The target is UDP-N-acetylenolpyruvoylglucosamine reductase from Gammaproteobacteria, an enzyme that helps make the precursors of the bacterial cell wall. The site is a largely hydrophobic stretch of strand, together with the loops around it.

Target sequence: MSTERASLKTHNTFALPVNAAHLVIADRIELMIKVWQKTQKRQEPLLVLGEGSNVLFLEDFAGTVMINQFKGIDIREETDAWYLHVGAGENWHGLVCTTLDNGIPGLENLALIPGLVGSAPIQNIGAYGIELKSVCDYVDLLDFNTGAIDRIPTSECGFGYRDSIFKHDFQTGHIIVGVGLRLSKQWSPMLNYGDLTKLDPETGDTTSDI

Starting design, a 78-residue minibinder: NREEMARDSEAKVKQLRARAKSLKAKGRNPALKELFVKLFQSTLAALAAGKAYVELDTSDLTPEQLALFVKRYKEPPQ

Predicted structure:
């Protein structure tokens, strides 16, 4: 067995003991571009993973798996809102916890959603009556071919129910590298949406209702 | 080895059919049942295309339902 194979067991939710031909943890834009260029020269597939929650491996992967670890959380406070710039490799729930630790409301209903910040726009993540689009300011999209980063405002992301342009139009040759958020200081009716009060009677878990 | 790969694919199809049947017998989680049917169809398409993985469409599942799906997938079929 080749010692150059890399285990994917810790990188997929099913914890299946499969290997990739190459496994790269990418924490810089330049590294992501280099990895992609190598896969093009090798004429082999590139699969970008966060936590691997939407991938079921059937066999070893005969290509490169790249784990996105491009991190950073920048917070800028303005009169009417907080503006965040978040690296796509940040853990989503970790981001929610960071905002709450800093006294920044707006993401509570999206807590405990698995995956990376960069995965959140693809399906316009949502829970308890709130969707990413309601707090998203922009998405930064890297084009591997040019090395350019396009900042796409929320209005141009095509966000719909579990849908976006990133689900269809940019599946190859591109990667989300950053997400901008605007978290309003004004009260929002969507944060009071009543899904939290319609609980499964069998669980009886109502004590945490707002 | 093509023969070994063919047996492995047939075994996975059998396993997926058994898991879908087990979920039908339980009858309690329509979204999870529908996801298994979609997974089976996607797995057959992926095997026909020679793919090493299947992309799951989990966009209609809550985090709790996704965790339940993972748990059920790993359990032996009934």
């Amino acid at each position: 067995m080749s010692t150059e194979r890399a285990s994917l067991k810790t990188h997929n939710t099913f914890a299946l003991p499969v290997n990739a031909a190459h496994l790269v943890i990418a924490d810089r834009i330049e590294l992501m571009i280099k990895v992609w260029q190598k896969t093009q020269k090798r004429q082999e597939p590139l699969l970008v993973l966060g936590e691997g929650s939407n991938v079921l491996f059937l066999e070893d992967f005969a290509g490169t798996v790249m784990i996105n670890q491009f991190k950073g959380i920048d917070i800028r406070e303005e009169t009417d809102a907080w503006y965040l710039h978040v690296g796509a490799g940040e853990n989503w729930h970790g981001l929610v916890c960071t905002t709450l630790d800093n006294g920044i409301p707006g993401l509570e209903n999206l807590a405990l959603i698995p995956g990376l910040v960069g995965s959140a726009p693809i399906q316009n993540i949502g829970a308890y009556g709130i969707e990413l689009k309601s707090v998203c300011d922009y998405v930064d999209l890297l084009d591997f071919n040019t090395g350019a980063i396009d900042r796409i405002p929320t209005s141009e992301c095509g966000f719909g129910y579990r849908d976006s342009i990133f689900k269809h139009d940019f599946q190859t040759g591109h990667i989300i590298v950053g997400v901008g958020l605007r978290l309003s200081k004004q009260w929002s009716p969507m944060l009071n949406y009543g899904d939290l009060t319609k609980l499964d009677p069998e669980t009886g878990d109502t004590t945490s209702d707002i | 080895n093509r023969e070994e790969m063919a047996r492995d694919s047939e075994a996975k199809v059998k396993q997926l059919r058994a898991r879908a049947k087990s979920l039908k017998a339980k009858g309690r989680n329509p979204a999870l049942k529908e996801l298994f049917v979609k997974l089976f169809q996607s797995t057959l398409a992926a095997l026909a295309a020679g793919k090493a993985y299947v992309e799951l469409d989990t966009s209609d599942l809550t985090p709790e339902q996704l965790a339940l799906f993972v748990k059920r997938y790993k359990e032996p079929p009934q």

All structures and binding effects described here are computed estimates, and confirming them would take experiments.

In the starting design, binder A52, V54 and L56 form backbone hydrogen bonds with the target segment from N54 to E59. The binder's second helix rests against target L56 and L58, while its third helix covers target T13 and F14. Each mutant is compared with the reference, meaning the best design up to that point.

M5Q puts a polar amide in the binder's first helix, where the methionine only grazes target E59. The predicted stability of the complex stays about the same, and the substitution is not kept. Q5 makes no lasting contact with the target, which suggests that the methionine contributes little in this pose.

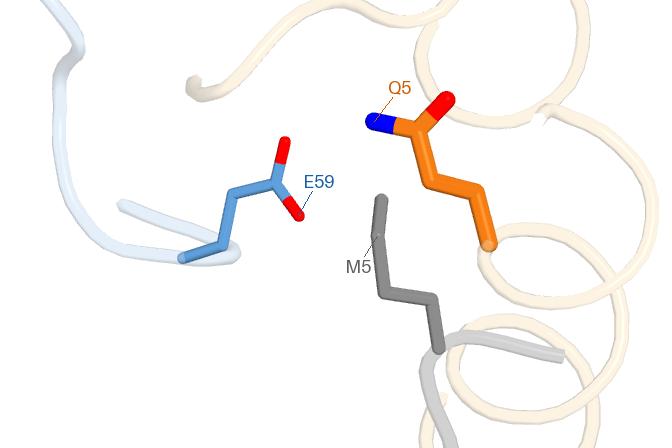
Binder M5Q beside target E59, with the old side chain in gray, the new one in orange and the target in blue. Here and below, any dashes link polar atoms that lie close in one sampled model; the description keeps to bonds found in a majority of the models.

S59E changes a binder loop serine that lies against target R162 and hydrogen-bonds to it through the backbone. This mutant is predicted neither to stabilize nor to destabilize the complex, so the reference stands. The pose shifts as the glutamate forms a salt bridge with R162. Binder T58 gains a hydrogen bond to the backbone of target S53 and binder L66 meets target T13, but binder D60 loses its hydrogen bond to target Y161. The gains may simply offset that loss and the cost of desolvating a charge.

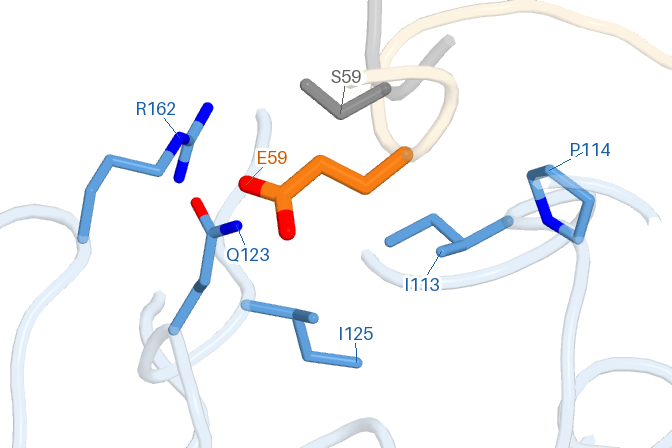
S59E, with the old binder laid onto the new pose, near target I113, P114, Q123, I125 and R162.

In the binder's third helix, V70 sits against target T13 and F14, and V70S trades it for a small hydroxyl side chain. The substitution is predicted to destabilize the complex and is dropped. No reliable pose emerges, so the reason has to be inferred: serine probably cannot cover the F14 ring as valine's methyl groups do, and may be costly to bury there.

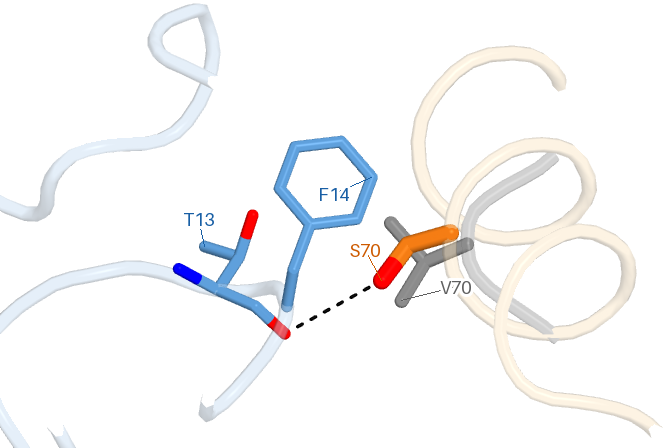
V70S with target T13 and F14.

One turn earlier in that helix, L66S replaces a leucine in marginal contact with target S53 and P114. Predicted stability is essentially unchanged, and the leucine stays. S66 has no steady partner on the target. Set beside V70S, this suggests that the cost of a serine depends on how closely the original side chain is packed.

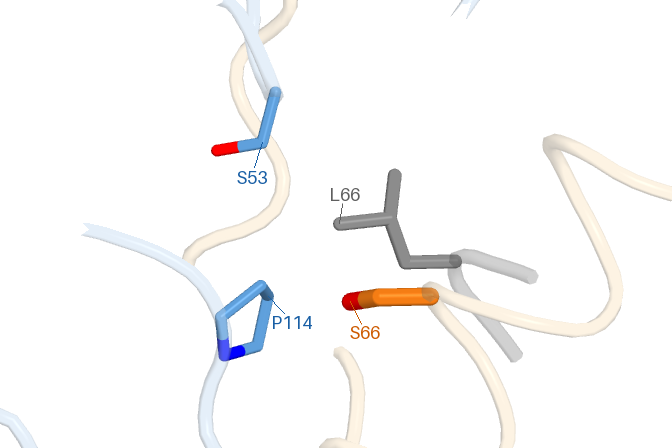
L66S with target S53 and P114.

Y73N removes an aromatic ring from the binder's third helix, where it touches both target F14 and target L56. The prediction is a less stable complex, and the tyrosine is retained. The mutant cannot be placed on the target with confidence. Asparagine is likely too short and too polar to span the hydrophobic surface between the target's loop and strand.

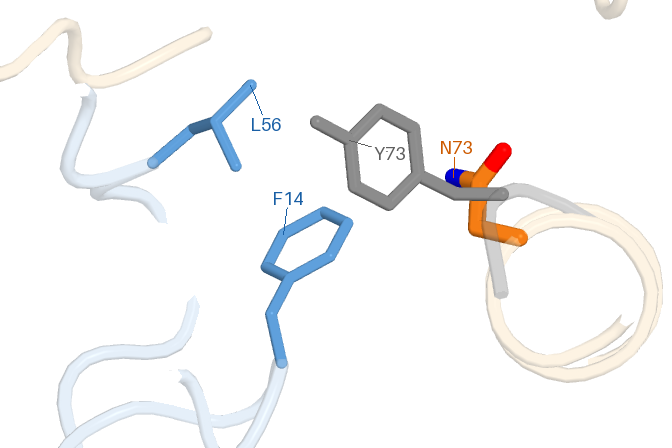
Y73N, with the variant laid onto the earlier design's pose, beside target F14 and L56.

A46L enlarges an alanine in the binder's second helix that just brushes target L58. This mutant is predicted to destabilize the complex and is set aside. Its pose is uncertain. Binder T43 and L47 already lie against target L58, so a leucine between them may crowd the interface or the binder's own fold.

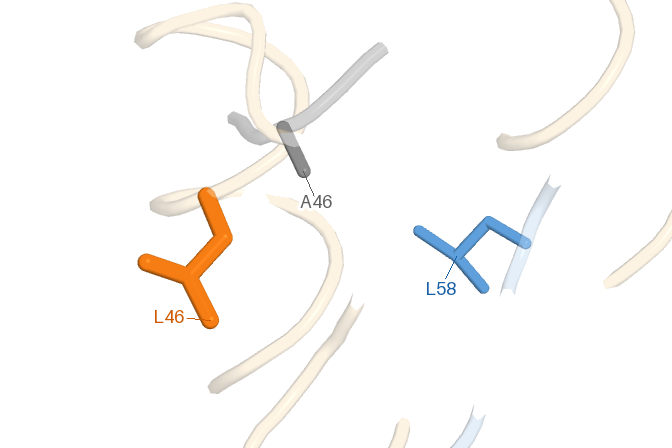
A46L with target L58.

Binder L56, in the loop after the binder's strand, contacts target F14 and N54 and shares a backbone hydrogen bond with N54. L56Y gives it a larger, aromatic side chain. The complex is predicted to be about as stable as before, and the reference is unchanged. The tyrosine keeps those interactions, extends to target S53, V55 and L56, and hydrogen-bonds to the S53 backbone, while binder L66 settles against target P114. The position appears to have room for a ring, although the wider contact brings no predicted benefit.

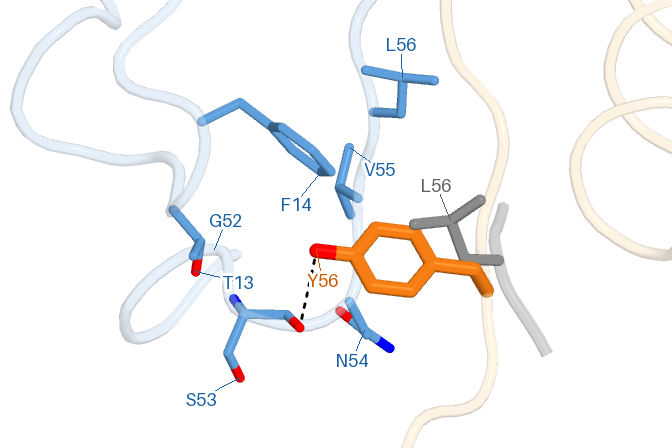
L56Y among target T13, F14 and the segment from G52 to L56.

A52H alters the loop residue just before the binder's strand. The alanine nestles against target E59 and F61, and its backbone hydrogen-bonds to those of target L58 and E59. Histidine here is predicted to destabilize the complex, so the alanine remains. No dependable pose is found. With the two backbones so close, an imidazole ring probably cannot fit without prying them apart.

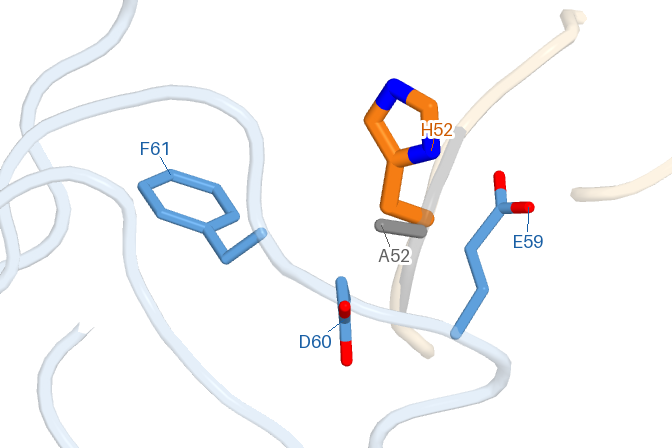
A52H with target E59, D60 and F61.

K26E reverses a charge in the binder's first helix, at a lysine with no steady target contact. The predicted effect on stability is neutral, and the substitution is not carried forward. The glutamate also stays clear of the target. Binder L66 picks up a contact with target T13, with no evident consequence.

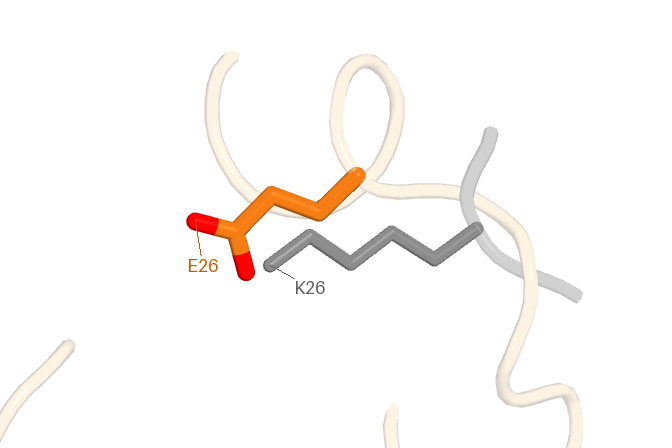
K26E, with no target residue close enough to be drawn.

E55I lies in the binder's strand, where the glutamate only lightly touches target N54. The substitution is predicted to stabilize the complex, and this mutant becomes the reference. I55 now rests on target V55. Nearby contacts rearrange: binder T43 moves from target L58 to target L56, binder L39 loses target L56, and binder L56 trades its packing against target N54 for target L56. Isoleucine is β-branched and favors strand geometry, so it plausibly supports the backbone pairing while giving target V55 a nonpolar neighbor.

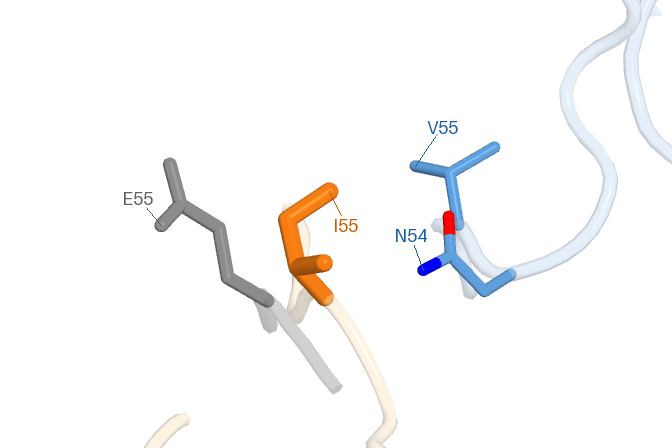
E55I with target N54 and V55.

A52H is next made on the reference carrying I55, where the alanine still contacts target E59 and F61 and pairs with the backbone of target L58 and E59. A large destabilization is predicted, and the mutant is discarded. Again there is no trustworthy pose. Seeing a penalty in both backgrounds supports the idea that space at this position is tight, though the contacts do not explain why it is greater here.

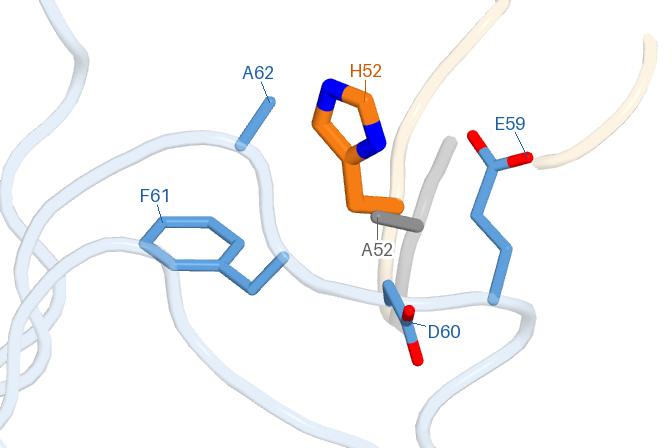
A52H with target E59, D60, F61 and A62.

Y53I replaces a tyrosine in the binder's strand that lies across target L47, V55, F57 and F61. The complex is predicted to lose stability, and Y53 is kept. The mutant has no well-defined placement on the target. Isoleucine is hydrophobic and suits a strand, but it probably lacks the reach and flat face needed to cover this broad, partly aromatic patch.

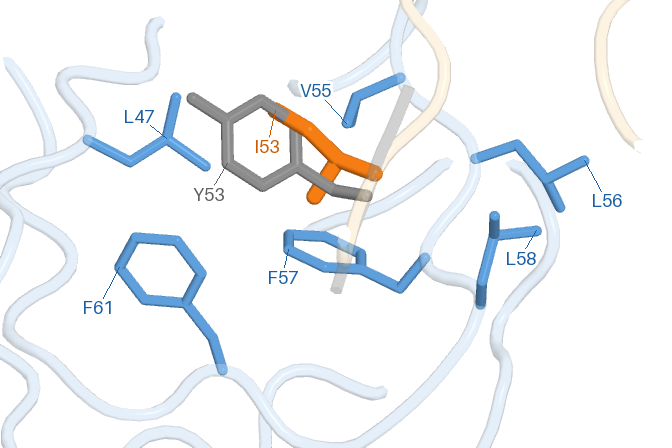
Y53I with target L47, V55, L56, F57, L58 and F61.

S22A removes a hydroxyl from the binder's first helix, at a position with no persistent target contact. Predicted stability hardly moves, and the reference keeps its serine. The pose shifts, but A22 remains off the interface. Alanine's greater preference for helices appears to count for little here.

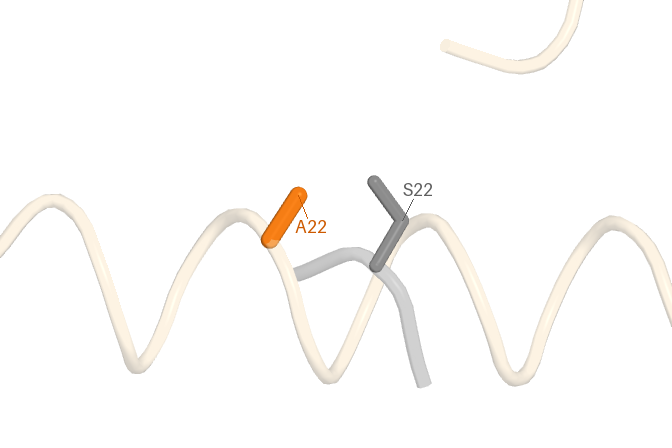
S22A, with no target residue near enough to be shown.

L56A shortens the binder leucine that, in the current reference, lies against target F14 and L56 and makes a backbone hydrogen bond with target N54. This is predicted to destabilize the complex severely, and the leucine is retained. No pose can be assigned with confidence. Alanine could still make the backbone bond, so the loss likely comes from the side chain. Since tyrosine is tolerated in the earlier background, the position seems to need hydrophobic bulk, whether to cover the target or to support the binder's loop.

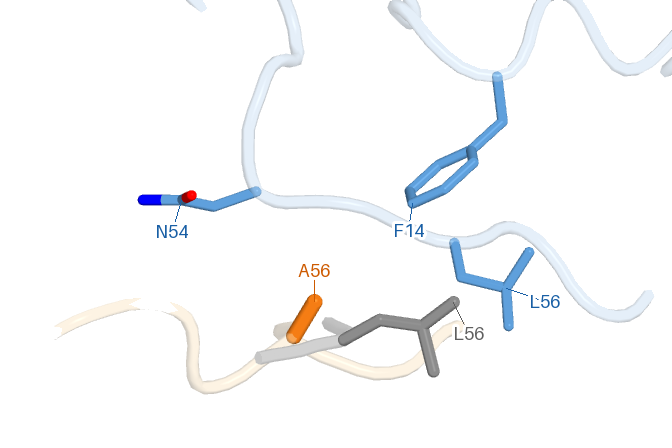
Binder L56A with target F14, N54 and L56.

K33M exchanges a lysine in the binder's second helix, which has no steady target contact, for an uncharged side chain of similar length. The prediction is a more stable complex, so K33M joins E55I in the reference. M33 does not engage the target either, but the pose shifts. Binder R2 forms a salt bridge with target E59, binder M5 meets target L58, and binder L39 regains target L56. Meanwhile binder K12 loses a hydrogen bond to the backbone of target L58, and binder T43 and V54 stop packing against target L56. The effect is presumably indirect, perhaps through the arrangement of the binder's helices, and the contacts do not establish its cause.

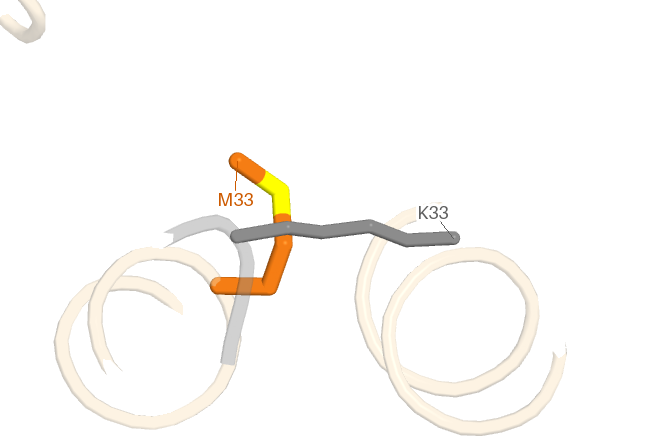
K33M, with no target residue within drawing range.

P63L changes a proline at the start of the binder's third helix, which touches target L112 in the reference. Leucine is predicted to stabilize the complex and is carried forward. L63 contacts target H93, L112 and P114 and forms a backbone hydrogen bond with L112. Binder D57 also reaches target Q123, and binder L66 closes against target S53 and P114. Leucine offers both a longer nonpolar side chain and the backbone NH that proline lacks, and either or both may account for the gain.

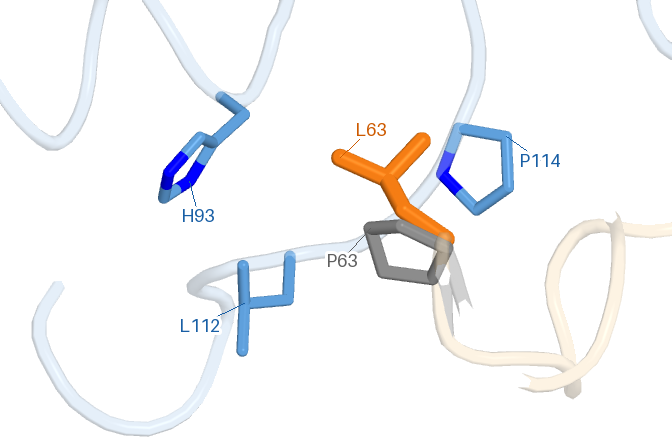
P63L, with the old binder laid onto the new pose, beside target H93, L112 and P114.

The best design overall carries E55I, K33M and P63L. Its complex is predicted to be far more stable than that of the starting design, and its interface is modelled with confidence.

Final design: NREEMARDSEAKVKQLRARAKSLKAKGRNPALMELFVKLFQSTLAALAAGKAYVILDTSDLTLEQLALFVKRYKEPPQ

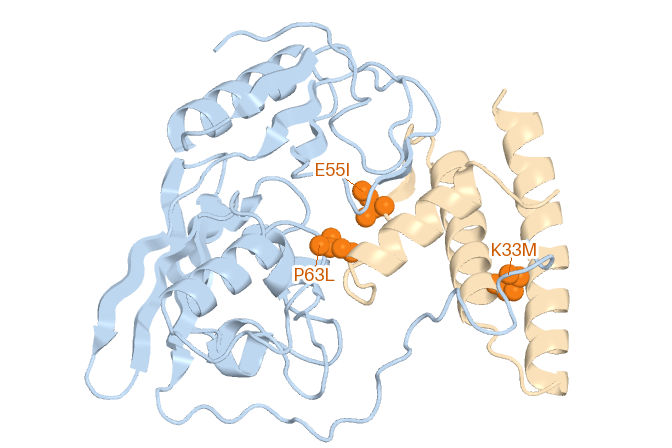
The whole final complex, with the target in pale blue, the binder in pale orange and the side chains of binder M33, I55 and L63 as orange spheres.

The predictions favor a binder that pairs its backbone with target N54 to E59, through binder positions 52, 54 and 56, and surrounds that pairing with hydrophobic side chains of suitable size. On the binder, that means a small alanine at 52, an aromatic ring at 53 for the patch around target F57 and F61, and a nonpolar, strand-friendly isoleucine at 55. Binder position 56 does best with bulk such as leucine or tyrosine, even though its only steady target contact in the final model is through the backbone.

In the binder's third helix, the predictions favor V70 and Y73 over target F14, and leucine rather than proline at 63, facing target H93, L112 and P114. Methionine is preferred to lysine at binder position 33, for no directly visible reason. The binder substitutions to avoid are added bulk at 46 or 52, small polar residues at 70 or 73, loss of the ring at 53 and truncation at 56. Salt bridges to target E59 and R162 border the final interface, but introducing one through binder position 59 brings no predicted gain, so backbone pairing and well-fitted nonpolar packing deserve priority.